Researcher: This site on a bacterial lipocalin-like domain-containing protein is mostly loops, rich in small polar and acidic residues. How does a helical minibinder grip a surface that water already suits so well?

The target is MKTRLYLGFLVMLSFSLMSTTCDTDDDVVIDNSQTIAEIKDIAETNTWRITSYVDSGQDETNDFNNYTFTFADGGTVTASNGTDQVQGTWSVTDSSNSNDDSSSDDDIDFTISFNVPNTSNFFDLNDDWDIISYSSTTISLQDVSGGNGGTDTLVFQRNN

The starting binder is VNFFERFIYRRILPYLEREYEILYKRKKYLKKDKDASPEEYMYVHRRYKLYRHLIRMYEKLLAQ

The predicted pose of the binder on its target:
């Protein structure tokens, strides 16, 4: 009698543990904090130049010729060509799950906000950019308009 | 630039700035509108860039 009860109890416990374990595997939360820290460290470590800027299907890269970009710790971005200097803010943030529980997109935003008038070419860089890819040498960004604007792209290449 | 040229440029610049703001607002609207003509959007976009160039040119001339 006692031995049969212990065997039934052990089988029930094992089955419950297997269910709990499967549930844990299905509930993998992607923690973007390490990726954000890696991107920030990459951006902060070197100076950068724009090697590709496509705005509304038009190659506008030449608007930024000879500008060097510095992404400082503390959130300041500076663009300089040796005689002209433009400053703004930058950040890398997790935009996923900000206002609903639809977690199909765990996006990371690379936000640029230059303090310039709307007649400056740097005004066009002010956006919440989606990160397409990043490496120690290249940061590739995208903004999809959802209309006639198509996809805007912005590529920073490391200067060293 | 001479006094006469400066007087003319000061009258042109506010006109360009107003047209630029209209182009900017129209560009933003057309960029997001799935049903708008791509050709109209590209026309407005190119004029937006042209007027920015013209404004910057006249500002530079007036600063001399």
């Amino acid at each position: 009698m006692k031995t049969r009860l212990y065997l039934g109890f052990l089988v029930m416990l094992s089955f419950s543990l297997m269910s709990t374990t499967c549930d844990t595997d299905d509930d993998v939360v992607i923690d973007n904090s390490q990726t954000i820290a890696e991107i920030k460290d990459i951006a902060e470590t070197n100076t950068w130049r724009i090697t590709s800027y496509v705005d509304s299907g038009q190659d506008e890269t030449n608007d930024f010729n000879n500008y060097t970009f510095t992404f400082a710790d503390g959130g300041t971005v500076t663009a300089s060509n040796g005689t002209d200097q433009v400053q703004g803010t930058w950040s890398v943030t997790d935009s996923s799950n900000s206002n609903d529980d639809s977690s199909s997109d765990d996006d990371i935003d690379f936000t640029i906000s230059f303090n310039v008038p709307n007649t400056s070419n740097f005004f066009d860089l002010n956006d919440d950019w989606d990160i397409i890819s990043y490496s120690s040498t290249t940061i590739s960004l995208q903004d999809v308009s959802g209309g006639n604007g198509g996809t805007d792209t912005l590529v920073f290449q490391r200067n060293n | 630039v001479n006094f006469f040229e400066r007087f003319i440029y000061r009258r042109i610049l506010p006109y360009l700035e107003r047209e630029y703001e209209i182009l900017y607002k129209r560009k933003k609207y057309l960029k997001k509108d799935k049903d708008a003509s791509p050709e109209e959007y590209m026309y407005v976009h190119r004029r937006y860039k042209l007027y920015r160039h013209l404004i910057r040119m006249y500002e530079k001339l007036l600063a001399q």

Modeller: All structures and outcomes here are computed predictions, with no experimental check. Each mutant carries substitutions in the binder and is compared with the baseline, the best design up to that point.

Researcher: What does Lys27His do? The lysine, in the first helix, only grazes target Asp55.

Modeller: It scores above the starting design and becomes the baseline. His27 makes no lasting contact, but binder Lys31 gains a salt bridge to target Asp55, and binder Tyr24 meets target Asn118. Any benefit is probably indirect.

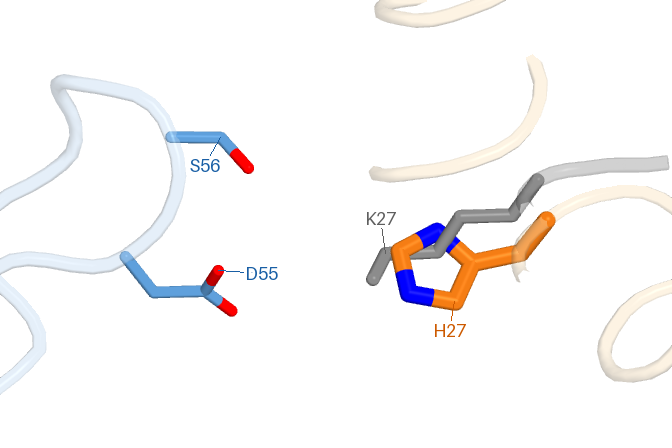
Lys27His near target Asp55 and Ser56, with the old side chain gray, the new one orange and target residues blue. Throughout, dashed lines are the polar contacts of just the one model drawn; the text follows the consensus of the predictions, so the two can differ.

Researcher: And Tyr41Phe with His45Phe, in the second helix? Tyr41 hydrogen-bonds to target Ser56 and rests against Asn148, while His45 hydrogen-bonds to target Glu60.

Modeller: This is a better predicted binder, and both substitutions stay. Phe41 lies against target Ser56, Asn148 and Gly149, and Phe45 covers Asp55, Ser56 and Gln58. Burying surface may be worth more than exposed hydrogen bonds, though the two effects aren't separated.

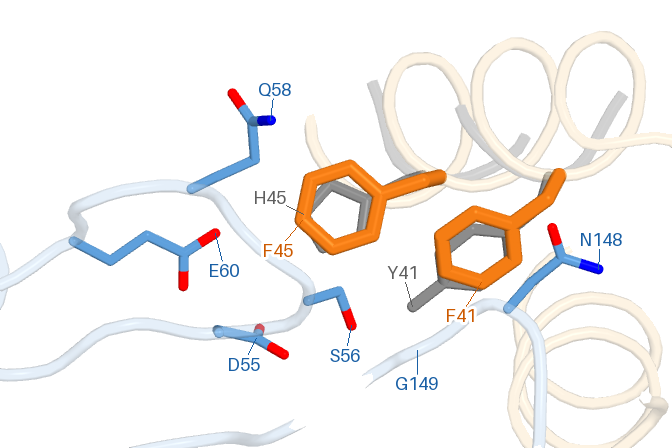
Tyr41Phe and His45Phe with target Asp55, Ser56, Gln58, Glu60, Asn148 and Gly149.

Researcher: What about Leu30Tyr with Lys31Met? Leu30 brushes target Asn148. Lys31 pairs with target Asp55 and Asp152, and its backbone bonds to the glycine-rich loop around Asn148.

Modeller: The mutant scores far below the baseline. Tyr30 adds little, and neutral Met31 forms no salt bridges, likely leaving those aspartates without a partner.

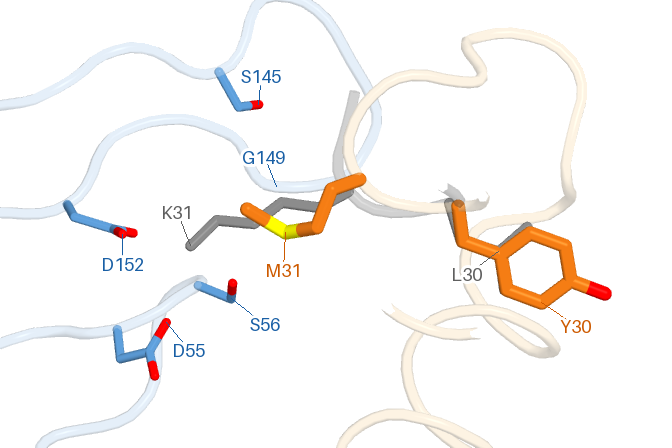
Leu30Tyr and Lys31Met with target Asp55, Ser56, Ser145, Gly149 and Asp152.

Researcher: How does Phe41Thr with Arg56Lys fare? Phe41 sits against target Ser56, Asn148 and Gly149, and Arg56 just reaches target Thr119 and Asn121.

Modeller: It is a poorer predicted binder. Lys56 hydrogen-bonds to target Asn121, but Thr41 loses touch with the target, and binder Lys31 gives up some loop contacts. The missing ring may have been supporting that loop.

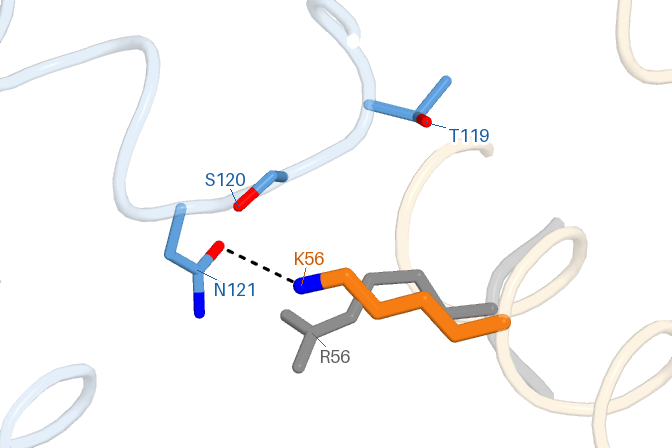
Arg56Lys beside target Thr119, Ser120 and Asn121.

Researcher: What happens with Ile55Lys? The isoleucine, in the second helix, leans on target Thr119.

Modeller: It falls far below the baseline, with no reliable placement on the target. A flexible, charged chain is presumably a poor replacement for a compact hydrophobic contact.

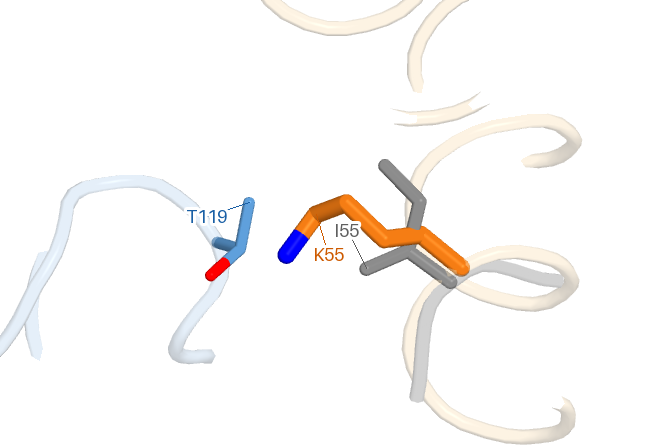
Ile55Lys overlaid on the baseline pose, with target Thr119.

Researcher: And Lys34Gly with Arg56Gln? Lys34, in the loop between the helices, skims target Gly146 and Gly147. Arg56 has only its faint contact with target Thr119 and Asn121.

Modeller: Together they score above the baseline and are carried forward. Gln56 hydrogen-bonds to target Asn121 and the backbone of Thr119. Gly34 bonds backbone to backbone with target Asn148, and binder residues 30 to 32 add similar bonds along that loop. Glycine's flexibility and glutamine's amide could each contribute.

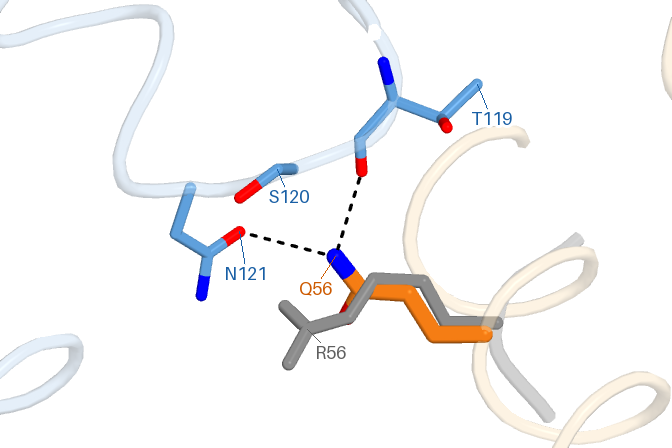
Arg56Gln beside target Thr119, Ser120 and Asn121.

Researcher: What of Lys31Arg with Lys32Ser? Lys31 bridges target Asp55 and Asp152, and Lys32's backbone bonds to target Gly146 and Gly147.

Modeller: The mutant scores level with the baseline, which stays. Arg31 pairs with target Asp143 and Asp152, and Ser32 keeps the bond to Gly147. Either positive side chain seems to suit this acidic patch.

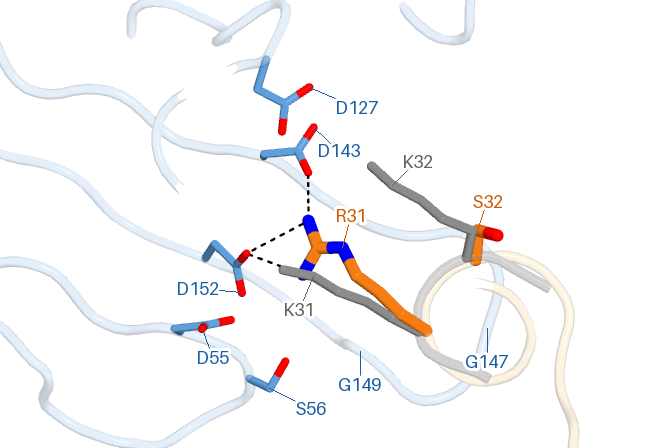
Lys31Arg and Lys32Ser with target Asp55, Asp143, Gly147, Gly149 and Asp152.

Researcher: Next is Phe45Lys with Gln56Ser. Phe45 covers target Asp55, Ser56 and Gln58, while Gln56 bonds to target Thr119 and Asn121.

Modeller: That makes a poorer predicted binder. Lys45 forms salt bridges with target Asp55 and Glu60, but binder Lys49 loses its own to Asp55 and Asp124, and Ser56 of the binder holds no contact. The lysines may compete, and serine may be too short.

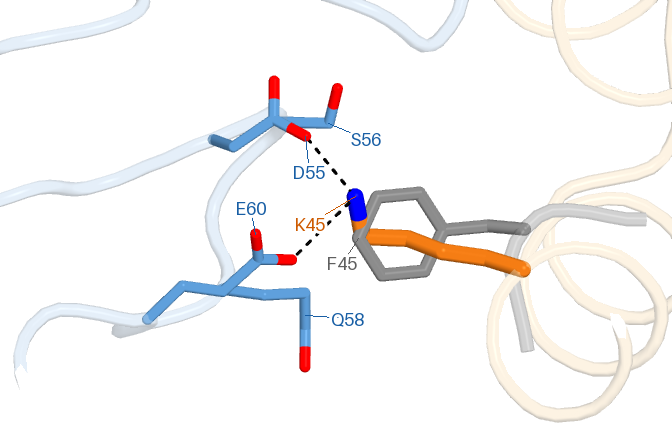
Phe45Lys with target Asp55, Ser56, Gln58 and Glu60.

Researcher: What does Lys32Phe do alone? The lysine meets target Gly146 and Gly147 through its backbone.

Modeller: It scores about the same and isn't kept. Phe32 settles against target Ser145 while several backbone bonds disappear or shift, apparently an even trade.

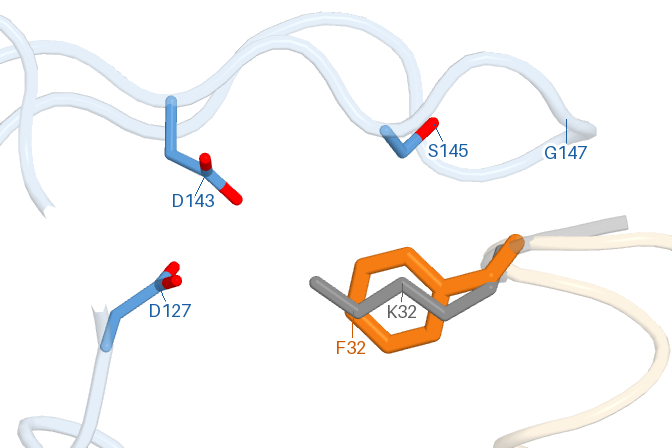
Lys32Phe with target Asp127, Asp143, Ser145 and Gly147.

Researcher: And Phe41Leu with Arg52Glu? Phe41 touches target Ser56 and Asn148. Arg52, in the second helix, pairs with target Asp124, bonds to the backbone of Asn118 and lies along Thr119.

Modeller: This one lands far below the baseline, and its position is uncertain. Glutamate would plausibly repel target Asp124, although losing the ring at 41 may also hurt.

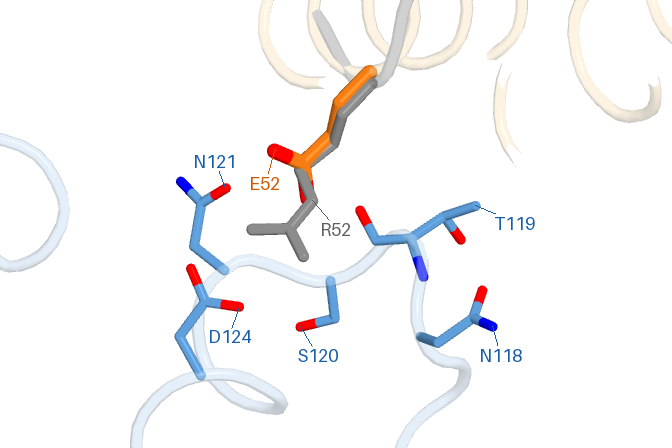
Arg52Glu overlaid on the baseline pose, with target Asn118, Thr119, Asn121 and Asp124.

Researcher: How about Ile55Asp, at the contact with target Thr119?

Modeller: It is a much poorer predicted binder, with no dependable pose. Since lysine also scores far lower here, lost hydrophobic contact is a likelier cause than the sign of the charge.

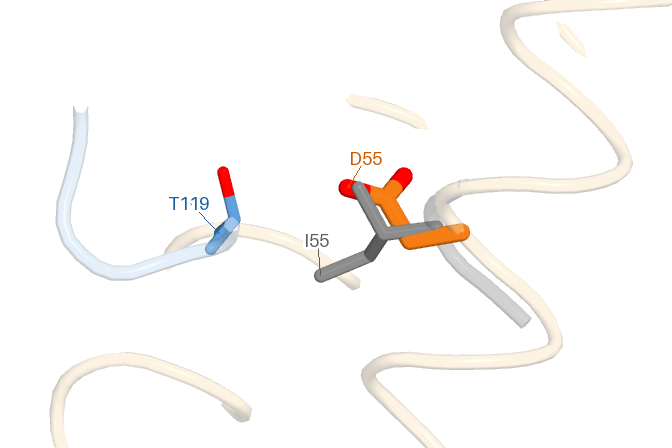
Ile55Asp overlaid on the baseline pose, with target Thr119.

Researcher: What follows from Lys31Asn with Gln56Thr? Lys31 holds target Asp55 and Asp152, and Gln56 holds target Thr119 and Asn121.

Modeller: The mutant scores far below the baseline, and no convincing complex emerges. As with methionine, position 31 loses its charge, but the shorter residue at 56 could share the blame.

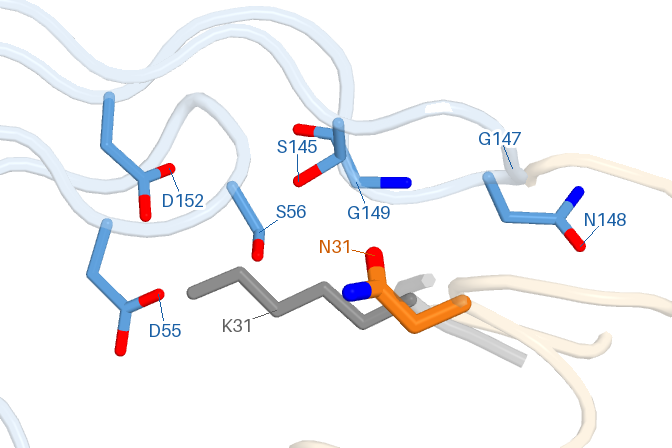
Lys31Asn overlaid on the baseline pose, with target Asp55, Asn148, Gly149 and Asp152.

Researcher: And Tyr24Phe? The tyrosine, in the first helix, rests on target Asn118 and Phe123.

Modeller: It ties with the baseline, which remains. Phe24 keeps the same neighbours, so the hydroxyl looks dispensable.

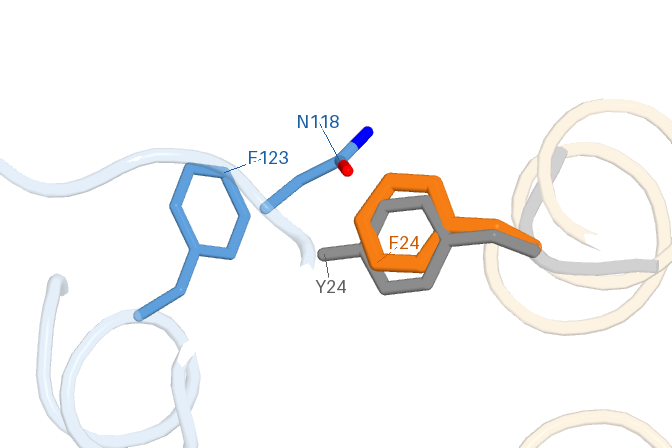
Tyr24Phe with target Asn118 and Phe123.

Researcher: Gly34Lys with Phe41Tyr restores two starting residues. Gly34 bonds to the backbone of target Asn148, and Phe41 touches target Ser56 and Asn148. What happens?

Modeller: The pair scores about even and isn't adopted. Tyr41 regains its hydrogen bond to target Ser56, while the backbone bonds rearrange and Lys34 makes only glancing contact. Unless these effects cancel, the earlier gains may owe more to binder Phe45 and Gln56.

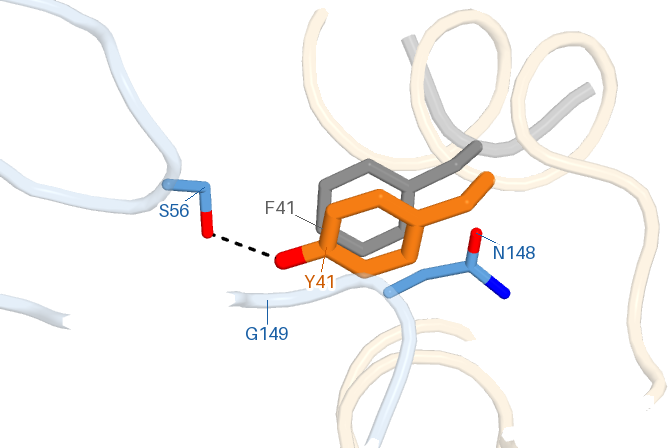
Phe41Tyr with target Ser56, Asn148 and Gly149.

Researcher: What about Tyr20Pro with Arg52Tyr? Both original residues bond to the backbone of target Asn118 and touch Thr119, and Arg52 also pairs with Asp124.

Modeller: The result is a far poorer predicted binder that can't be placed with confidence. Proline may distort the first helix, and tyrosine cannot form the salt bridge. Either could be enough.

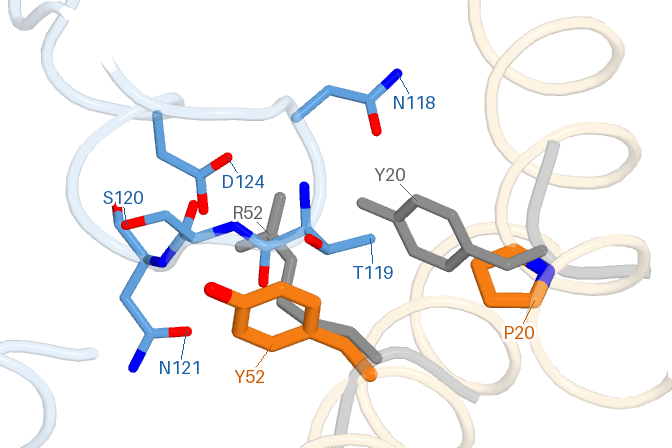
Tyr20Pro and Arg52Tyr overlaid on the baseline pose, with target Asn118, Thr119 and Asp124.

Researcher: And Lys32Gln with Ser37Thr? Lys32's backbone bonds to target Gly146 and Gly147, while Ser37, in the connecting loop, grazes target Asn148.

Modeller: It scores much like the baseline, so neither is kept. Gln32 retains the bond to target Gly147, and Thr37 makes no stable contact. Neither side chain appears important.

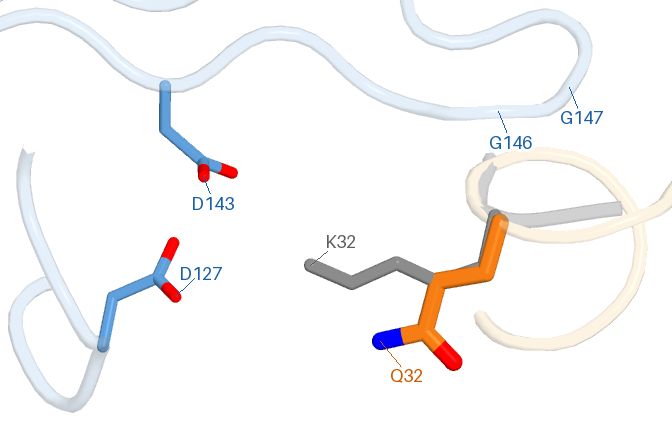
Lys32Gln with target Asp127, Asp143, Gly146 and Gly147.

Researcher: What do Ala36Val and Ile55Leu do together? The backbone of Ala36, in the connecting loop, bonds to target Asn148, and Ile55 leans on target Thr119.

Modeller: They score far below the baseline, leaving the pose unresolved. The contacts don't explain so large a drop from such mild changes. Valine might crowd the loop, or position 55 might need isoleucine's shape as well as its hydrophobicity.

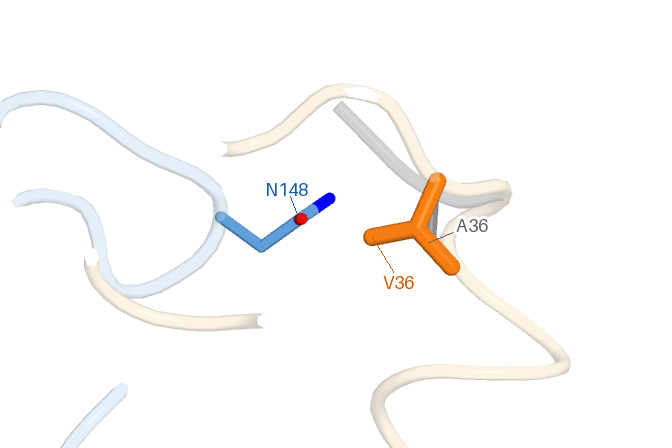
Ala36Val overlaid on the baseline pose, with target Asn148.

Researcher: Which design comes out best overall?

Modeller: The one carrying Lys27His, Lys34Gly, Tyr41Phe, His45Phe and Arg56Gln. It scores far above the start, with a confidently predicted interface.

Its sequence is VNFFERFIYRRILPYLEREYEILYKRHKYLKKDGDASPEEFMYVFRRYKLYRHLIQMYEKLLAQ

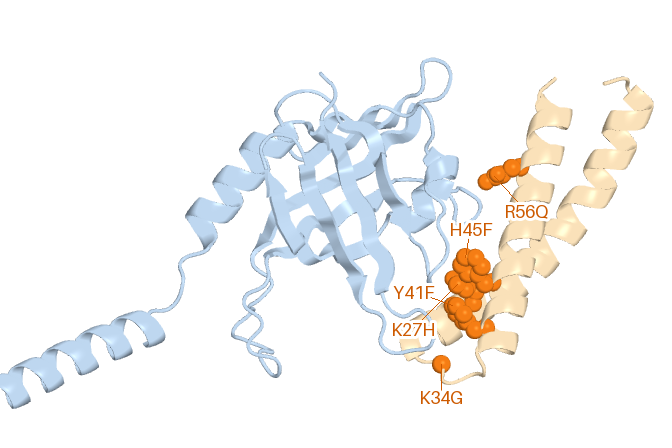
The final complex, with the target pale blue, the binder pale orange and side chains that differ from the start as orange spheres.

Researcher: So what does this target want from a binder?

Modeller: The predictions favor positive charges placed against its acids: lysine or arginine at binder position 31 near target Asp152, and Arg52 at target Asp124. Binder Lys49 also pairs with acids, though it is never varied. They favor aromatic rings at binder positions 24, 41 and 45, with tyrosine or phenylalanine serving at the first two. Around target Thr119, they favor keeping binder Tyr20 and Ile55, with Gln56 reaching target Asn121. The target's glycine-rich loop is held largely by backbone bonds, and binder position 32 tolerates varied side chains.

They disfavor a charge at binder position 55. With less certainty, because those substitutions come in pairs, they also disfavor removing the positive charge at 31 or 52, dropping the rings at 41 or 45, putting proline in the first helix, or enlarging Ala36.